Scientist: The surface this binder covers is a patch of helices and loops, with nonpolar side chains flanked by polar and charged ones. It belongs to an antitoxin Xre/MbcA/ParS-like toxin-binding domain-containing protein from Thauera, and the binder is a nanobody.

Target sequence: MLEAGEDAKRLILAGDDMLTVSVAAALTGCSVYELSRRRRSNLVLALSVLPGEGVGAYRFPAFQFEPRVCEVMPQLLALIGPGRAWQLYDFLRHPEPLLQGCIPLDLLRCGRAAEVMHVARSAARLEQGAH

Starting nanobody: QVQLQESGGGLVQPGGSLRLSCAASGDFLSFILGGWYRQSPGKQRELVATIDNEDRIYHVYSVKGRFTISRENAKNAWYLQMNSLKPEDTGVYYCHARKDGDSSSWGQGTQVTVSS

In silico complex, binder last:
Amino acid sequence: MLEAGEDAKRLILAGDDMLTVSVAAALTGCSVYELSRRRRSNLVLALSVLPGEGVGAYRFPAFQFEPRVCEVMPQLLALIGPGRAWQLYDFLRHPEPLLQGCIPLDLLRCGRAAEVMHVARSAARLEQGAH
Amino acid sequence: QVQLQESGGGLVQPGGSLRLSCAASGDFLSFILGGWYRQSPGKQRELVATIDNEDRIYHVYSVKGRFTISRENAKNAWYLQMNSLKPEDTGVYYCHARKDGDSSSWGQGTQVTVSS
Repeated sequence: MLEAGEDAKRLILAGDDMLTVSVAAALTGCSVYELSRRRRSNLVLALSVLPGEGVGAYRFPAFQFEPRVCEVMPQLLALIGPGRAWQLYDFLRHPEPLLQGCIPLDLLRCGRAAEVMHVARSAARLEQGAH
Repeated sequence: QVQLQESGGGLVQPGGSLRLSCAASGDFLSFILGGWYRQSPGKQRELVATIDNEDRIYHVYSVKGRFTISRENAKNAWYLQMNSLKPEDTGVYYCHARKDGDSSSWGQGTQVTVSS
């Protein structure tokens, strides 16, 4: 799986579904400090164009805070591991052959999390092997 | 101390519309994030929408396409236009303003009731 280039990432992160730390903190009912701590600890999905950028460069995809999605986000983040946020984002947003061409995020929204988690475990093993 | 004043709540039939207003006054002349929350009977207060000081807007998915937050910069005011109202939108609506860091203020709330 190839990660999107810097220009494509900039376009994605400019979308209205990509929250600043302030908006994401407001949505989750926690402080900006606490959300930043969660990001550093791989407890929330956060994206930036380049690795290791400062806190203001991160954006938080809004879909992760939807009720049915937030239930599984900790498990997905733990499965993929730190430093692989774009790989998780790409998995969730693109048609998956092992899910009959369905988009994993759509299946999460429909309550079919078990199917998504099963395939995510298989995908994580393949990505780990490719490195 | 920042003071927030809500207005515009009321009783409306399903499918109807309301427009809520929040005005900030006092020492709070700028904020980084303005927002609306709601609390339904027996539930916790939940975010509805935000608008920041660069006019970036977020609506929670349950109201996207029906509600629209907006801001009037000259008045330190923001608004929530609520269309296609449903009974599940019933609750007390609070405006919220965040200054830098974790400092924030709440309004007293305005009742919105959607009933047939």

Colleague: Numbering runs sequentially along each chain, without an antibody scheme. The structures and binding effects, however plausible, are all computed rather than measured. Each mutant is compared with the baseline, the best design so far.

Scientist: D52E in CDR2 with G101E in CDR3: good idea or bad idea for binding?

Colleague: Good idea; predicted affinity rises sharply. D52 has no stable contact, whereas E52 hydrogen-bonds to target T20 and packs against target T20 and V23, plausibly because its extra methylene gives it reach. G101 grazes target V32, while E101 has no lasting partner. Binder L33 loses its packing on target V23, and binder R98 its bond to the target's S22 backbone. The contacts point to E52, though it is not isolated. Both changes enter the baseline.

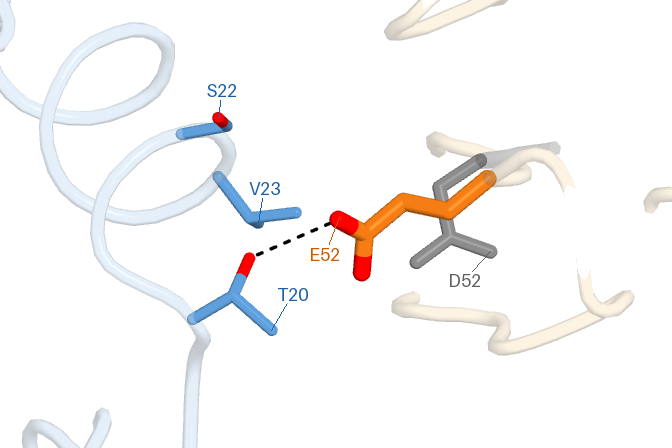
D52E beside target T20, S22 and V23, with the old side chain gray, the new one orange and target residues blue. Throughout, dashed lines are the polar contacts of just the one model drawn; the description keeps to bonds found in a majority of the models.

Scientist: Could you say whether L33V in CDR1 with I57T in CDR2 is favourable?

Colleague: No, it is predicted to be very unfavourable. L33 brushes target S22, V23 and A26, while the shorter V33 packs on S22 alone. Position 57 skims target D16 either way. Binder Y37, R56 and R98 gain hydrogen bonds to the target backbone, but binder Y58 loses its packing on target V23. That nonpolar contact may matter more than the added bonds. The baseline stays.

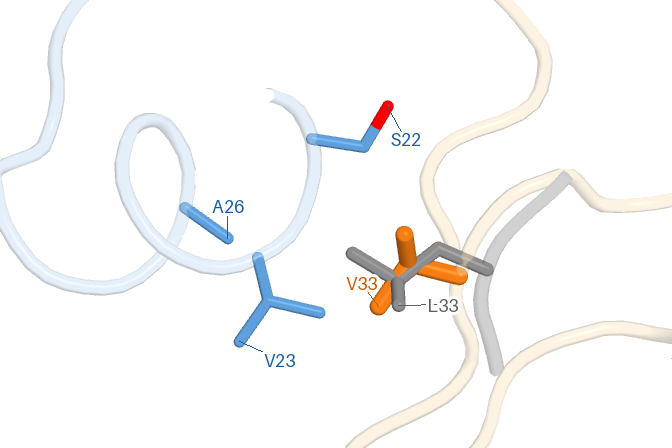
L33V with target S22, V23 and A26.

Scientist: What's the verdict on T50Y, I57N and Y58K, all in CDR2?

Colleague: Unfavourable, with much weaker predicted binding. In the baseline, T50 and I57 only graze target V23 and D16, respectively, but Y58 lies against target L19, V23, L27 and A62. The mutant has no reliable placement, so its contacts are unknown. A charged lysine probably suits that nonpolar patch poorly, and tyrosine may crowd position 50.

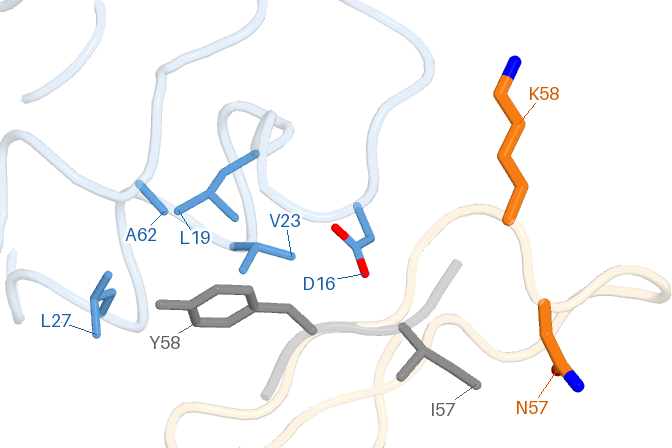
Y58K and I57N overlaid on the earlier pose, with target D16, L19, V23, L27 and A62.

Scientist: Rate L33V, E52H and R56M as positive, negative or null for affinity.

Colleague: Strongly negative, by prediction, with no trustworthy pose. Besides trimming L33, this replaces the glutamate bonded to target T20 and the CDR2 arginine packed against that same residue. Methionine removes a like-charge pairing with target R59, but any relief is apparently outweighed. The blame cannot be assigned to one change.

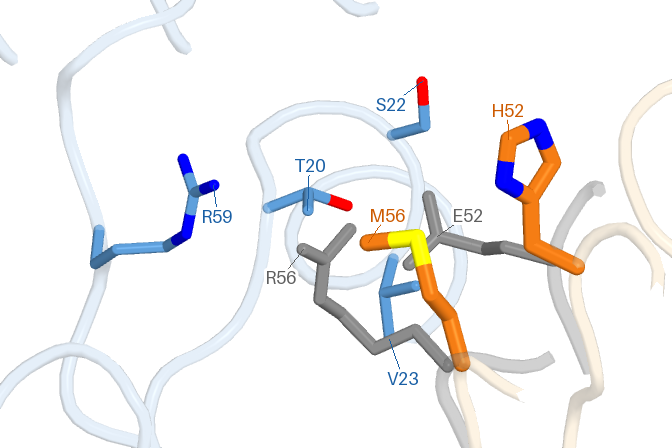
R56M and E52H overlaid on the earlier pose, with target T20, S22, V23 and R59.

Scientist: How would you characterise the impact of T50N with Y58V on the bound state?

Colleague: The modelled bound state is greatly destabilised, and no pose is convincing. Asparagine replaces a threonine at the edge of target V23. Valine keeps position 58 nonpolar, but is probably too small to span target L19, V23, L27 and A62 as the ring does.

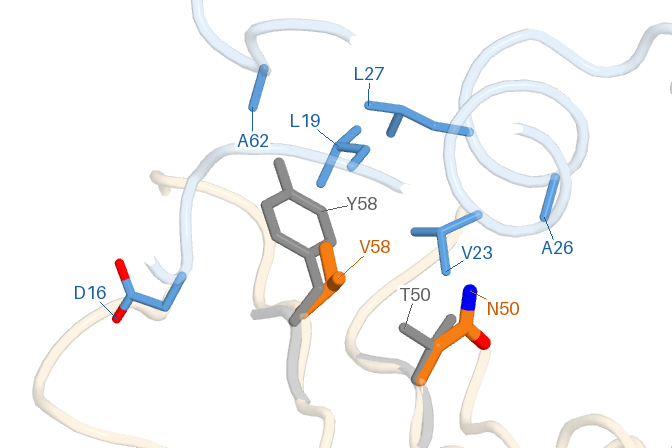
Y58V and T50N overlaid on the earlier pose, with target L19, V23, A26, L27 and A62.

Scientist: L33H with Y58G: good idea or bad?

Colleague: Bad idea; predicted binding drops steeply, without a dependable pose. Histidine puts a polar ring where leucine brushes target V23 and A26. Glycine removes the entire side chain at 58, presumably leaving the target's nonpolar patch uncovered.

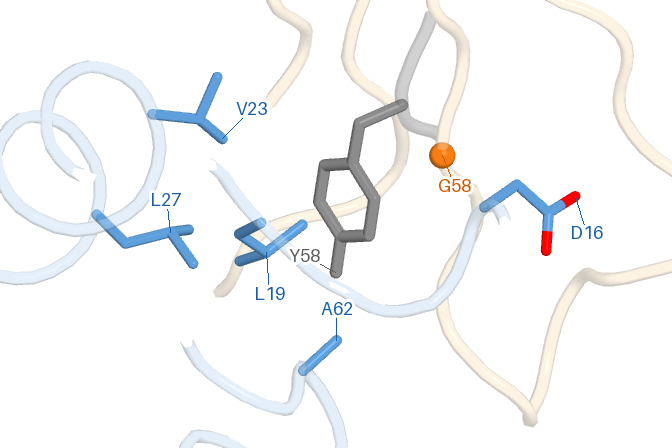
Y58G with target D16, L19, V23, L27 and A62.

Scientist: Is Y58F with D102R a favourable change?

Colleague: Yes, predicted binding improves. F58 packs on the same target residues as tyrosine: L19, V23, L27 and A62. Keeping the ring while shedding its hydroxyl may suit these greasy surroundings. In CDR3, neither D102 in the baseline nor R102 holds a steady contact, though the charge reversal could still contribute. Both changes are carried forward.

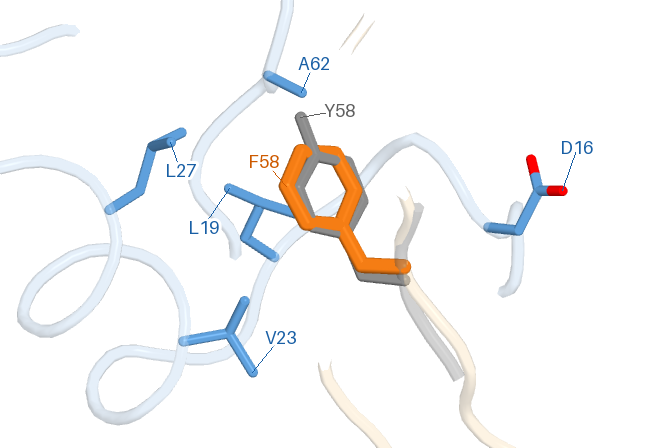
Y58F with target D16, L19, V23, L27 and A62.

Scientist: What's the verdict on L29S and G34I in CDR1, with E54D in CDR2?

Colleague: Favourable: computed binding improves. None of these positions engages the target steadily before or after, and binder T50 loses some packing on target V23, so the contacts don't explain the gain. An effect on loop shape is conceivable. All three join the baseline.

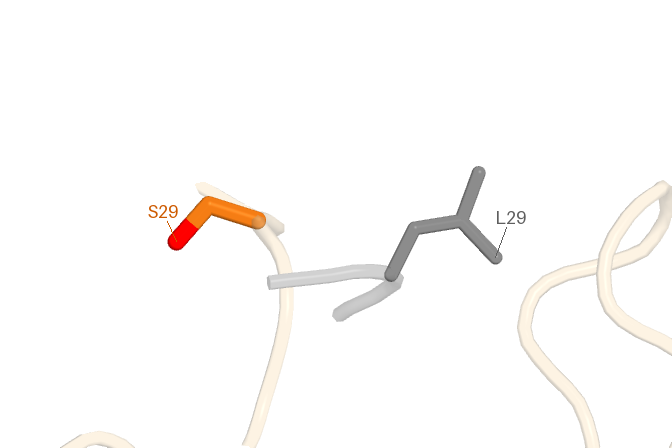
L29S with the old binder overlaid on the new pose and no target residue near enough to draw.

Scientist: Rate I32F in CDR1, together with I57T, for affinity.

Colleague: Null, most likely, going by the prediction. I32 has no regular partner, F32 just reaches target S22, and position 57 still skims target D16. Since I57T seems tolerated here, suspicion for the earlier L33V and I57T loss shifts to L33V, although the backgrounds differ. The baseline is unchanged.

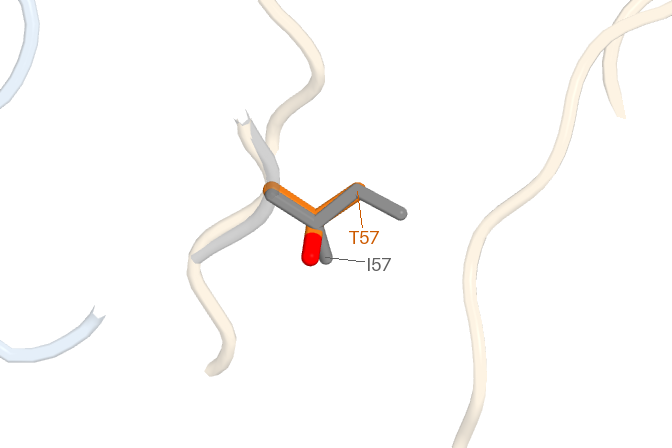
I57T, with no target residue near enough to draw.

Scientist: How do L33P, E52M and F58H affect the bound state?

Colleague: It is predicted to be severely destabilised, with no credible placement. Methionine lacks the carboxylate that bonds to target T20. Histidine keeps a ring at 58, but a smaller, more polar one, probably ill suited to the target's leucines. Proline may also distort CDR1, where L33 lightly touches the target.

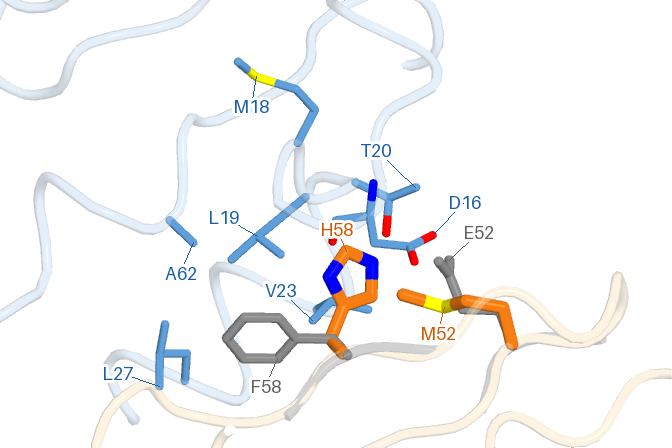
F58H and E52M overlaid on the earlier pose, with target L19, T20, V23, L27 and A62.

Scientist: I57N with F58I: good idea or bad for binding?

Colleague: Bad idea; expected affinity falls a long way, and the pose is unresolved. I57 gives up only a glancing contact with target D16, whereas F58 covers the nonpolar patch. Isoleucine is hydrophobic but branched, so a flat ring's shape may be what counts. I57N could share the blame.

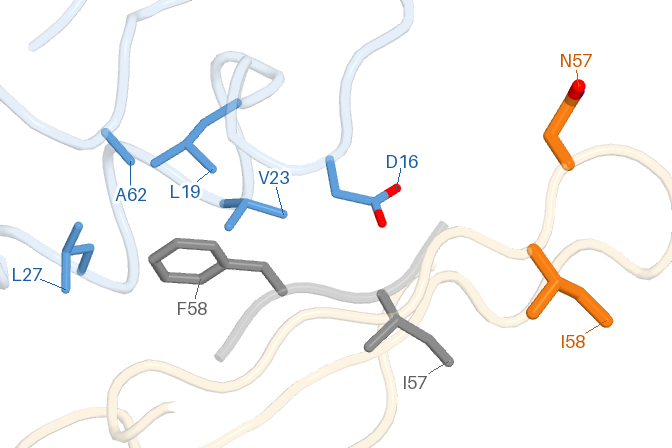
F58I and I57N overlaid on the earlier pose, with target D16, L19, V23, L27 and A62.

Scientist: Could you say whether T50A with E52S is favourable?

Colleague: No, the prediction is far worse, with no reliable pose. T50 has only slight contact with target V23 to lose. Serine can hydrogen-bond, but is probably too short to reach target T20 or pack on V23 as E52 does. That fits the lack of contact from the original, short aspartate.

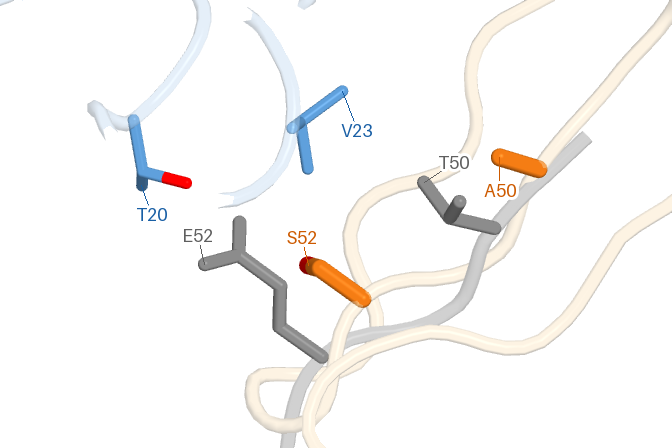
E52S and T50A with target T20 and V23.

Scientist: What's the verdict on F31I with I32F, both in CDR1?

Colleague: Neutral. Predicted binding is about the same. Position 31 makes no lasting contact with either side chain, and F32 again grazes target S22. Binder E52 loses its packing on target T20, at no evident cost. Neither change is kept.

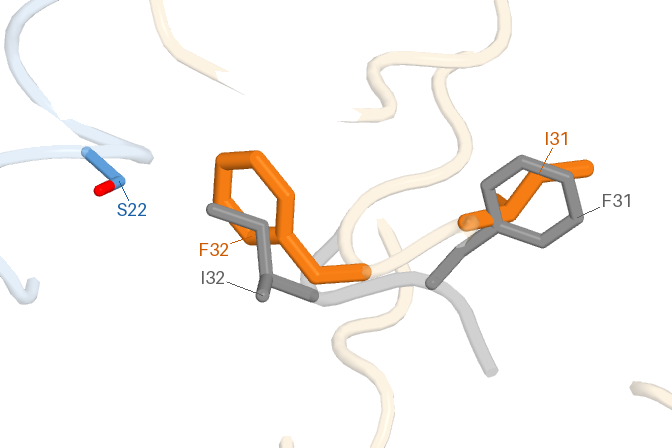
I32F and F31I with target S22.

Scientist: Rate F28I with I32F as positive, negative or null.

Colleague: Null, as modelled. Position 28, also in CDR1, has no steady partner either way. F32 now packs against target S22, which I32 does not, but a small polar serine probably offers a ring little to bury. The baseline stands.

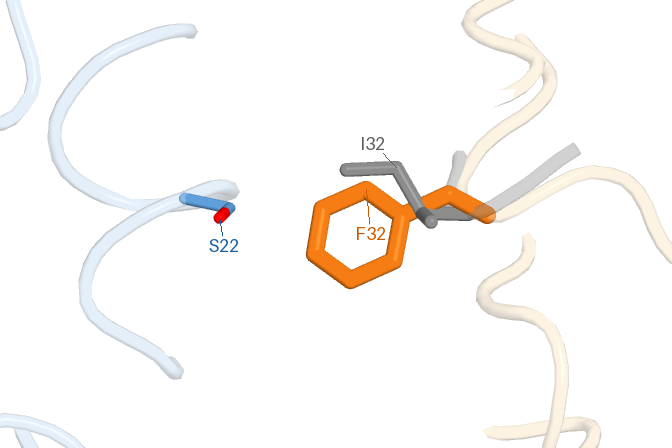
I32F with target S22.

Scientist: How would you characterise the impact of I57E with F58P on the bound state?

Colleague: The computed bound state is heavily destabilised. The nanobody adopts a different pose, in which neither new residue holds on to the target. Proline removes the ring from the nonpolar patch and constrains the backbone, while glutamate at 57 might be repelled by target D16, which I57 skims.

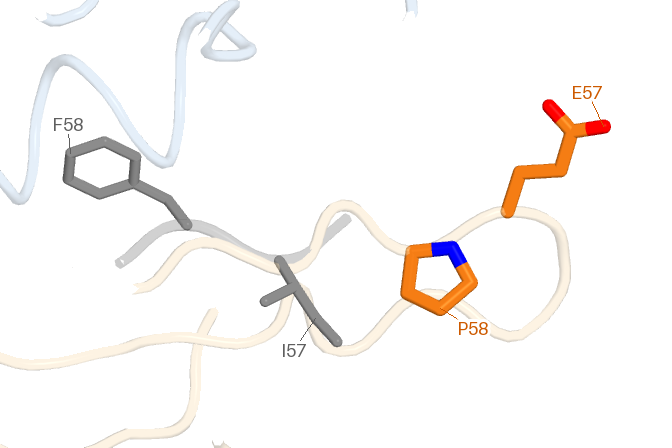
F58P and I57E with the old binder overlaid on the new pose and no target residue near enough to draw.

Scientist: S30R in CDR1 with D55G in CDR2: good idea or bad?

Colleague: Neither, really. Predicted binding holds steady. Neither position has a stable target contact before or after, which may be why this shift towards positive charge matters so little. The changes are not adopted.

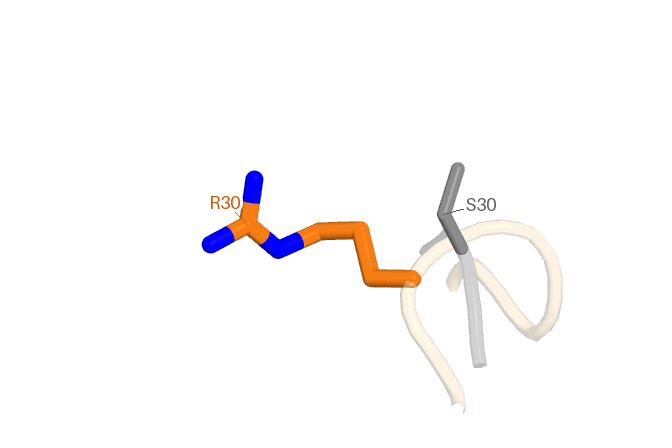
S30R, with no target residue near enough to draw.

Scientist: Are L33N, R56F and F58D favourable together?

Colleague: No, they are predicted to be highly unfavourable, and no pose is dependable. In this baseline, R56 hydrogen-bonds to the backbone of target A14, G15 and M18, which a phenylalanine side chain cannot do. Aspartate at 58 would put a charge against the nonpolar patch, and asparagine replaces L33's light contacts with a more polar group. Any of these could contribute.

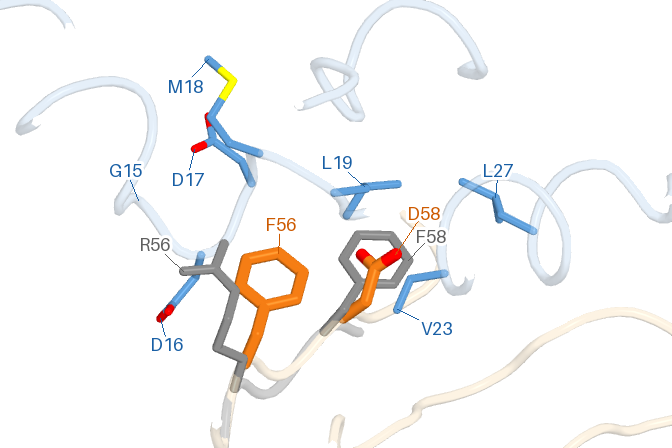
F58D and R56F overlaid on the earlier pose, with target G15, M18, L19, V23 and L27.

Scientist: Which design is best overall?

Colleague: The one carrying L29S, G34I, D52E, E54D, Y58F, G101E and D102R. It is predicted to bind far better than the start, although its modelled interface is only moderately confident.

Final nanobody: QVQLQESGGGLVQPGGSLRLSCAASGDFSSFILIGWYRQSPGKQRELVATIENDDRIFHVYSVKGRFTISRENAKNAWYLQMNSLKPEDTGVYYCHARKDERSSSWGQGTQVTVSS

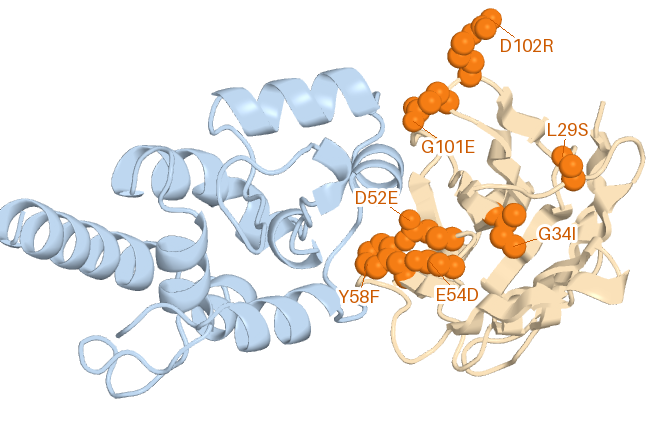
The whole final complex, with the target pale blue, the binder pale orange and side chains that differ from the start as orange spheres.

Scientist: So what does this target want from a binder?

Colleague: The predictions favour a large, nonpolar aromatic ring at binder position 58, covering target L19, V23, L27 and A62. The best design has phenylalanine there. They also favour glutamate at 52, long enough to bond to target T20 and pack on V23, and arginine at 56, donating hydrogen bonds to the target backbone despite the nearby target R59. In the binder's framework, L47 packs on target A26 and L27, and Y61 on target E66 and P67, though neither is varied.

Binder positions 28, 30, 31, 32 and 55 appear tolerant of the changes tried. The predictions argue against small, branched, charged or more polar replacements for the ring at 58, and against losing E52 or R56. L33 and T50 also seem best left alone, since every mutant altering them fares much worse. All these changes come in combinations, so each residue's role remains an inference.